Improving a nanobody against an ARMC9 CTLH-like domain-containing protein

The target is an ARMC9 CTLH-like domain-containing protein from flowering plants (Mesangiospermae), or possibly one domain of it. Its site is a largely hydrophobic, helical surface with a few charged residues and an adjoining N-terminal loop.

Target sequence: MVLITTFSKLEVSILRYYIVQAVQFGRKDKLTEFFGIYGNDLLQSGQDWTPWFAIPYLKNPSLDPQFRVYFSREWFDALHLSFRNFLSEIFNGTHILQQKLCLMF

Starting binder, a 117-residue nanobody: QVQLVESGGGLVQAGDSLRLSCAASGRASSSLFMGWFRQAPGKERERVASIFSLVSATDYADSVKGRFTISRDNAKRTLYLQMNTLKPEDTAVYYCAAYRLFTRLYWGQGTQVTVSS

Predicted starting complex, target first:
Amino acid sequence: MVLITTFSKLEVSILRYYIVQAVQFGRKDKLTEFFGIYGNDLLQSGQDWTPWFAIPYLKNPSLDPQFRVYFSREWFDALHLSFRNFLSEIFNGTHILQQKLCLMF
Amino acid sequence: QVQLVESGGGLVQAGDSLRLSCAASGRASSSLFMGWFRQAPGKERERVASIFSLVSATDYADSVKGRFTISRDNAKRTLYLQMNTLKPEDTAVYYCAAYRLFTRLYWGQGTQVTVSS
Repeated sequence: MVLITTFSKLEVSILRYYIVQAVQFGRKDKLTEFFGIYGNDLLQSGQDWTPWFAIPYLKNPSLDPQFRVYFSREWFDALHLSFRNFLSEIFNGTHILQQKLCLMF
Repeated sequence: QVQLVESGGGLVQAGDSLRLSCAASGRASSSLFMGWFRQAPGKERERVASIFSLVSATDYADSVKGRFTISRDNAKRTLYLQMNTLKPEDTAVYYCAAYRLFTRLYWGQGTQVTVSS
């Protein structure tokens, strides 16, 4: 019996942010790579991820009602506010990691 | 059902290099955050290096900056630690660790690194 992986709310948001940034920068190669690496874990985490597998095939995901909120400044700003306590155990500076997330492309 | 297996440890002389490997399987193979820790006898386990695989962001303990390099091969699901210019104070058991965004920390069994003067 395979144990179903549970993702934290912040982890889900970071993964979705990565997908959105790849769409915004026209990086379909990064989308293909991302789903190749993480796809099995995403499928085991529940149905919240099923529509996201279609994003590489959508012409303009930012206009799709299912995804429009994730392209908004408000959603991005809320993620940044959630992020500051994220990595004190693993990284010395959460500000540096937040900069890298903003500039990943 | 998390499996992390370290390898590449050994006995070397000061100034030598070693490359540690950590093979990840199960849920650890998809972890966004991984790292290397070390523990000398009678001391607390300390962080050596960390990586956020999504953007290849890395961070190092001050004692190893410039000498050690963490990297990950996403295709092989393998974490590496390249250790150059080794010193006797680097002697420790080195552990691979995988995180699910601070909700669970998984450890390998460790690999011994011994640096003689």

Residues are numbered sequentially along each chain, not by an antibody scheme. All structures and outcomes come from computation rather than experiment. Each round mutates the current lead, initially the starting nanobody.

1. L101A shortens a CDR3 leucine that rests on target Leu10, Glu11 and Phe86. The predicted effect is a tighter hold, and the variant becomes the current lead. Ala101 only grazes the target, but neighboring Phe102 now meets target Leu10, Glu11 and Ile14. The smaller residue probably lets the loop resettle.

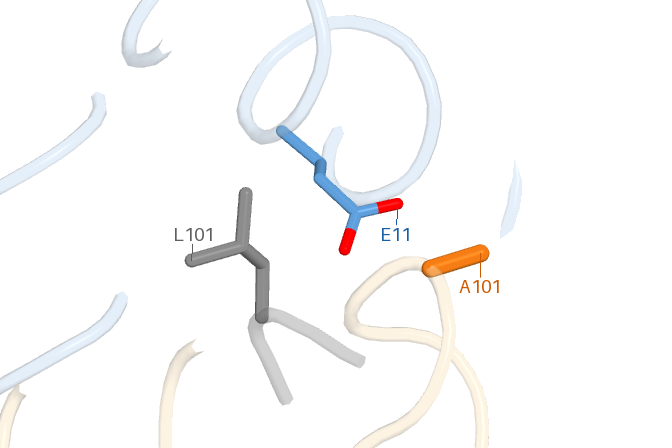
L101A near target Glu11, with the old binder overlaid on the new pose, the old side chain gray, the new orange and the target blue. Each close-up shows one of several predicted models, with close polar atoms joined by dashes; some don't hold up in repeat predictions, and the text doesn't count them.

2. F33N replaces a CDR1 ring nestled among target Phe83, Phe86 and Phe91. In predicted binding, the current lead has a large advantage. The variant cannot be placed reliably, likely because a small polar amide suits this aromatic cluster poorly.

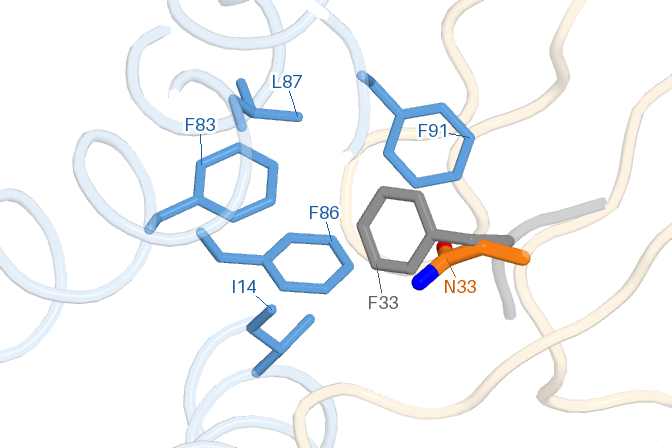
F33N overlaid on the earlier pose, with target Phe83, Phe86 and Phe91.

3. S30V+T103I changes a CDR1 serine touching target Asp41 and a CDR3 threonine with no stable contact. The modeled complex suggests much tighter binding, and both mutations are kept. Val30 adds target Phe7, while Ile103 finds no steady partner. Binder Arg27 takes over the salt bridge to target Glu11 from binder Arg100. Hydrophobic packing by valine is a plausible cause, but neither mutation is tested alone.

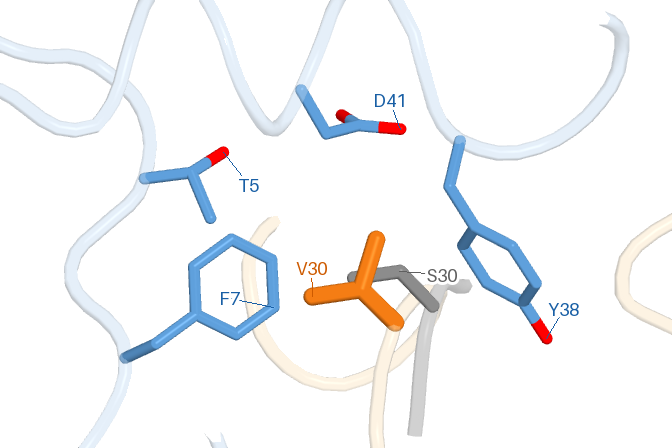
S30V beside target Phe7, Tyr38 and Asp41.

4. Y99M replaces a CDR3 tyrosine lying against target Phe86 and Ile90. The modeled complex seems far more loosely bound, so tyrosine stays. Met99 reaches the same partners, while binder Phe52 and Val55 lose some packing. A flexible chain may brace this surface less well than a flat ring.

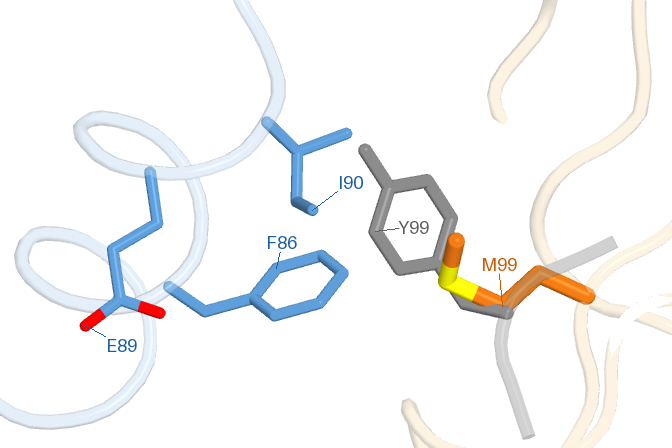
Y99M beside target Phe86, Glu89 and Ile90.

5. D59G removes a CDR2 side chain that just brushes target Asn92. The mutant is predicted to be strongly affinity-reducing and is dropped. Gly59 skims target Phe91, and binder Val30, Phe52 and Val55 lose contacts. The local contacts do not explain so large an effect; glycine may make the backbone too mobile.

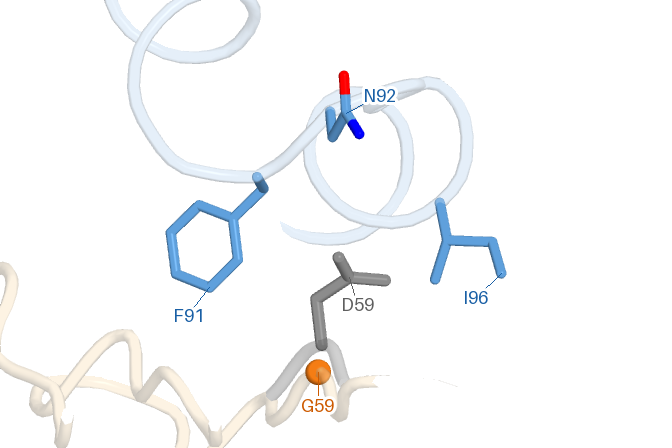
D59G near target Phe91, Asn92 and Ile96.

6. F52L+V55M alters CDR2, where Phe52 touches target Ile14, Phe83 and Met104, and Val55 touches target Tyr18, Lys100 and Met104. The expected hold is looser, and the current lead stands. Of those target partners, Leu52 retains only Phe83 and Met55 only Met104. Both replacements are hydrophobic, so shape probably matters, though their effects cannot be separated.

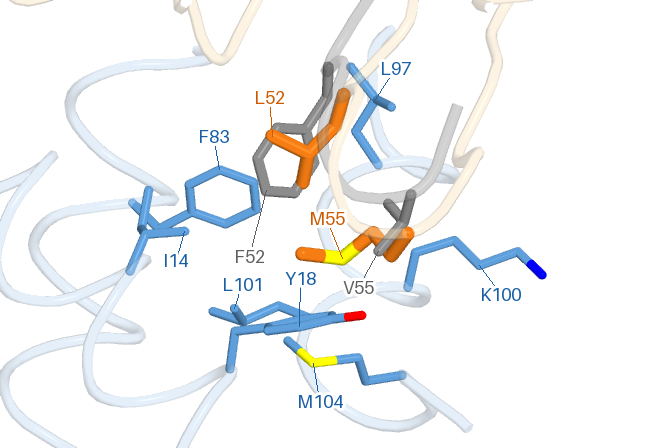
F52L+V55M among target Ile14, Tyr18, Phe83, Lys100 and Met104.

7. Y99R+I103T replaces the tyrosine on target Phe86 and Ile90 and restores threonine at a position lacking steady contact. Predicted binding heavily favors the current lead. No dependable pose emerges. A charge against hydrophobic residues is the likelier cause, though this pair alone cannot show it.

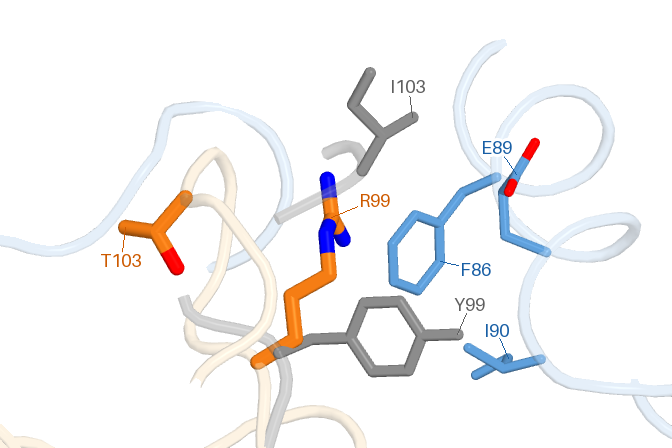
Y99R+I103T overlaid on the earlier pose, with target Phe86, Glu89 and Ile90.

8. R27L removes a CDR1 arginine that pairs with target Glu11 and hydrogen-bonds to the backbone of target Thr6. The model suggests this greatly loosens binding, so arginine stays. Leu27 meets target Thr5 instead, and the pose shifts, separating binder Tyr99 from target Phe86. Arginine's polar contacts may help orient this version of the nanobody.

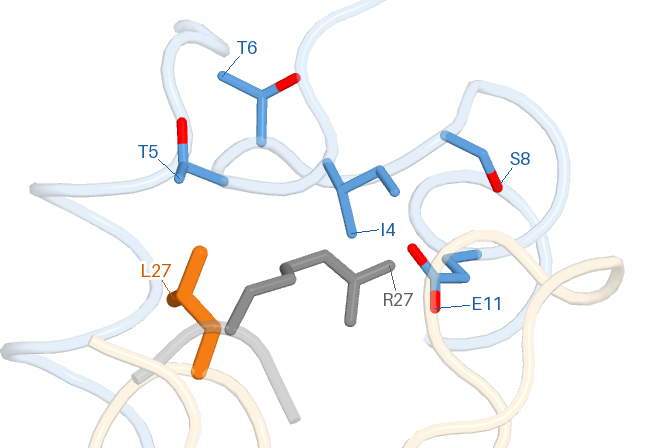
R27L near target Thr5, Thr6 and Glu11.

9. Y99R, now alone, replaces the ring against target Phe86 and Ile90. The predicted complex appears much more loosely bound, and the mutation is discarded. Again the pose is uncertain. Arginine is thus sufficient for a loss like that in round 7, probably because its charge is costly to bury.

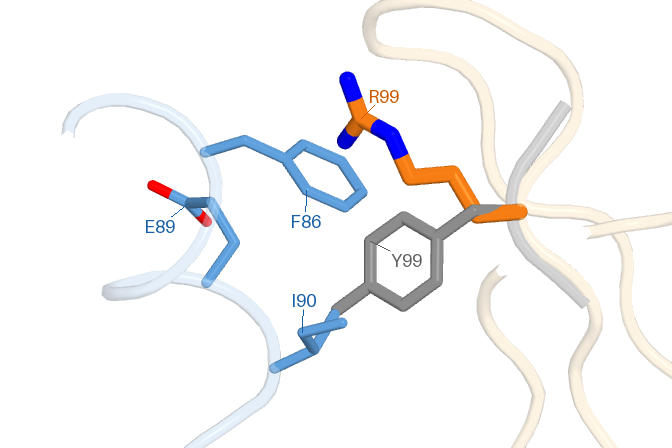
Y99R overlaid on the earlier pose, with target Phe86, Glu89 and Ile90.

10. L54Y enlarges a CDR2 leucine surrounded by target Leu15, Tyr18, Phe34 and Tyr38. Computation classes the mutant as sharply affinity-reducing, and leucine remains. With no trustworthy pose, one can only infer that the pocket has little room for a longer ring and its hydroxyl.

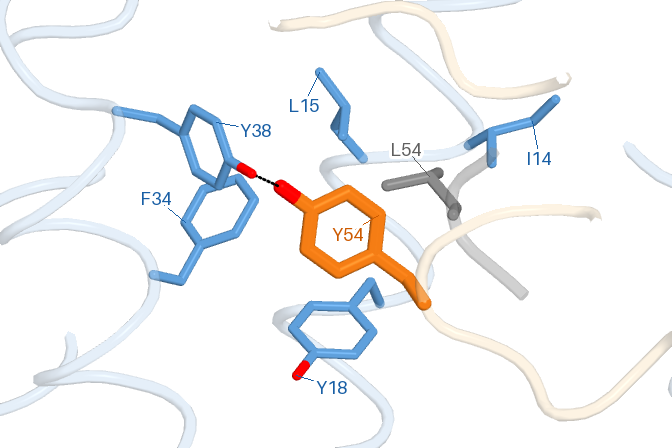
L54Y among target Leu15, Tyr18, Phe34 and Tyr38.

11. L32H changes a CDR1 leucine in contact with target Glu11, Ile14 and Leu15. The computed hold is far looser, leaving the current lead in place. The variant has no well-defined placement. Polar histidine is probably a poor match for the target's aliphatic side chains here.

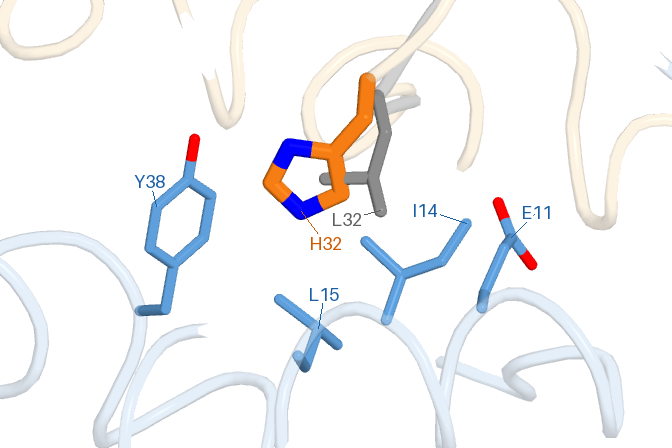
L32H overlaid on the earlier pose, with target Glu11, Ile14 and Leu15.

12. D59N+Y99F neutralizes the aspartate near target Asn92 and removes the hydroxyl from the ring on target Phe86 and Ile90. The current lead keeps a wide advantage in predicted binding. The pose moves, Asn59 has no lasting contact, and Phe99 retains only target Ile90. Either the charge or the hydroxyl, or both, may help position the binder.

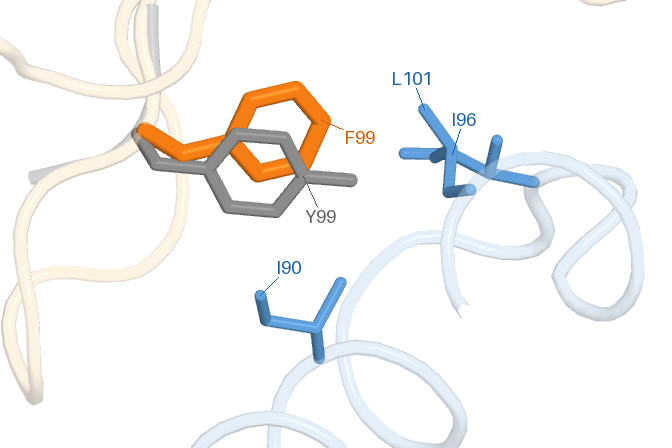
Y99F with target Ile90, Ile96 and Leu101, the old binder overlaid on the new pose.

13. Y99W puts a larger ring where tyrosine meets target Phe86 and Ile90. The modeled complex suggests tighter binding, and this becomes the current lead. Trp99 keeps both partners and adds target Phe91, while binder framework residues Ala75 and Arg77 gain packing on target Ile37 and Tyr38, respectively. The broad indole probably covers the patch better. Binder Arg27 loses its salt bridge, so that bond alone is unlikely to explain round 8.

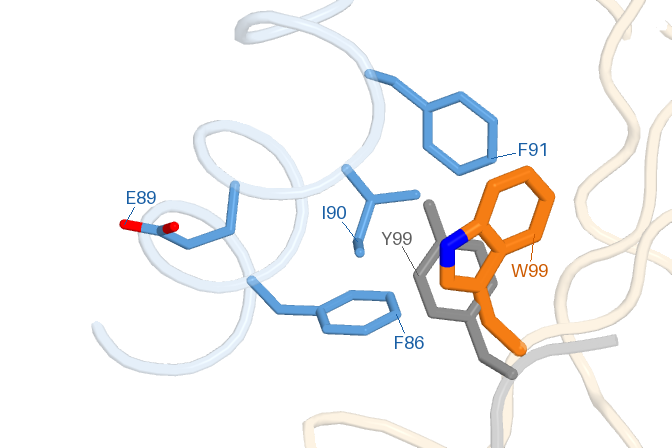
Y99W beside target Phe86, Ile90 and Phe91.

14. F33I+R104G replaces the ring touching target Ile14, Phe83, Phe86 and Phe91, along with a CDR3 arginine that has no regular partner. The modeled complex seems more tightly bound, and both mutations carry forward. Ile33 contacts target Phe83, Leu87 and Phe91, while Gly104 makes no steady contact. Binder Phe52 gains target Leu97 and Leu101, and binder Asp59 hydrogen-bonds to target His95. Less bulk may let CDR2 settle closer, though neither mutation can be credited alone.

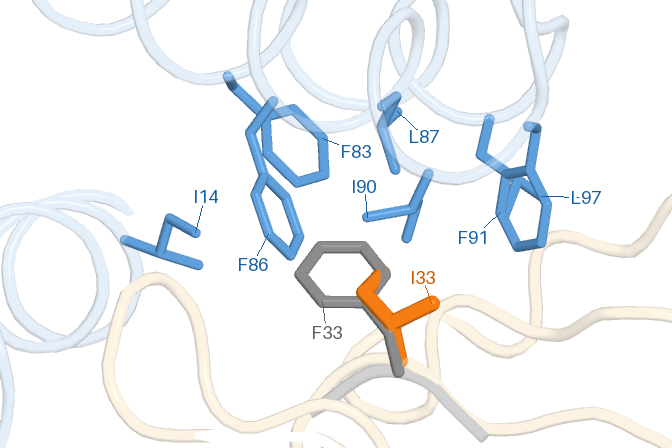
F33I among target Phe83, Phe86, Leu87 and Phe91.

15. I33L+F102W changes the isoleucine on target Phe83, Leu87 and Phe91 and enlarges the CDR3 ring on target Leu10. The pair is predicted to be strongly affinity-reducing and is set aside. Without a reliable pose, altered branching and crowding by tryptophan both remain possible causes.

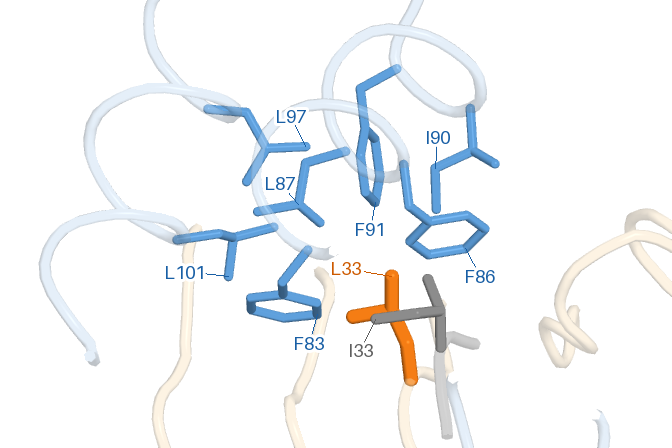
I33L among target Phe83, Leu87 and Phe91.

16. V30S+I33F restores starting residues where valine touches target Phe7 and Asp41 and isoleucine touches target Phe83, Leu87 and Phe91. The predicted hold is much looser, so neither is kept. Ser30 merely grazes target Asp41. Phe33 regains its former partners, but binder Phe52 loses target Leu97 and Leu101. This fits the explanations for rounds 3 and 14 without isolating either position.

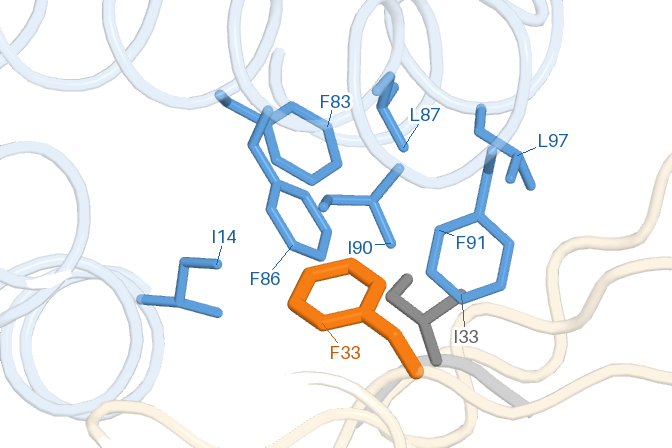
I33F among target Ile14, Phe83, Phe86 and Phe91.

17. V30S+W99Y reverts the valine on target Phe7 and Asp41 and the tryptophan on target Phe86, Ile90 and Phe91. The advantage in computed binding goes to the current lead by a large margin. No convincing pose results, plausibly because hydrophobic coverage shrinks in both loops at once.

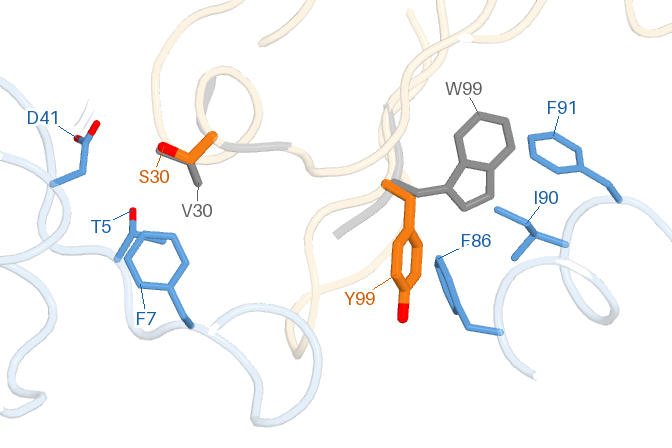
V30S+W99Y overlaid on the earlier pose, with target Phe7, Asp41, Phe86, Ile90 and Phe91.

The best design comes from round 14 and carries S30V+F33I+Y99W+L101A+T103I+R104G. It is predicted to bind far better than the starting nanobody, with a confidently modeled interface.

Final sequence: QVQLVESGGGLVQAGDSLRLSCAASGRASVSLIMGWFRQAPGKERERVASIFSLVSATDYADSVKGRFTISRDNAKRTLYLQMNTLKPEDTAVYYCAAWRAFIGLYWGQGTQVTVSS

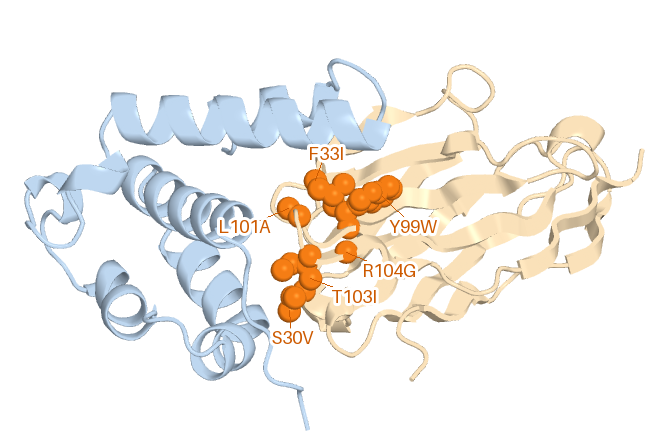
The final complex, with the target pale blue, the binder pale orange and side chains that differ from the start as orange spheres.

The predictions favor hydrophobic side chains closely matched in size and shape to this site. The clearest single-mutation evidence supports a broad aromatic at binder position 99, over target Phe86, Ile90 and Phe91; a small residue at binder position 101; and leucines at binder positions 32 and 54, around target Leu15. Paired mutations suggest compact, branched Val30 and Ile33 in CDR1, together with aromatic Phe52 and small Val55 in CDR2.

Around this core, the predictions favor keeping binder Arg27 and Asp59. The final model also pairs binder Arg77 and Arg100 with target Asp41 and Glu11, respectively, though neither arginine is tested by mutation. The changes to avoid, by these predictions, are polar replacements at binder positions 32 and 33, a charged or flexible chain at 99, a bulky ring at 54 and glycine at 59.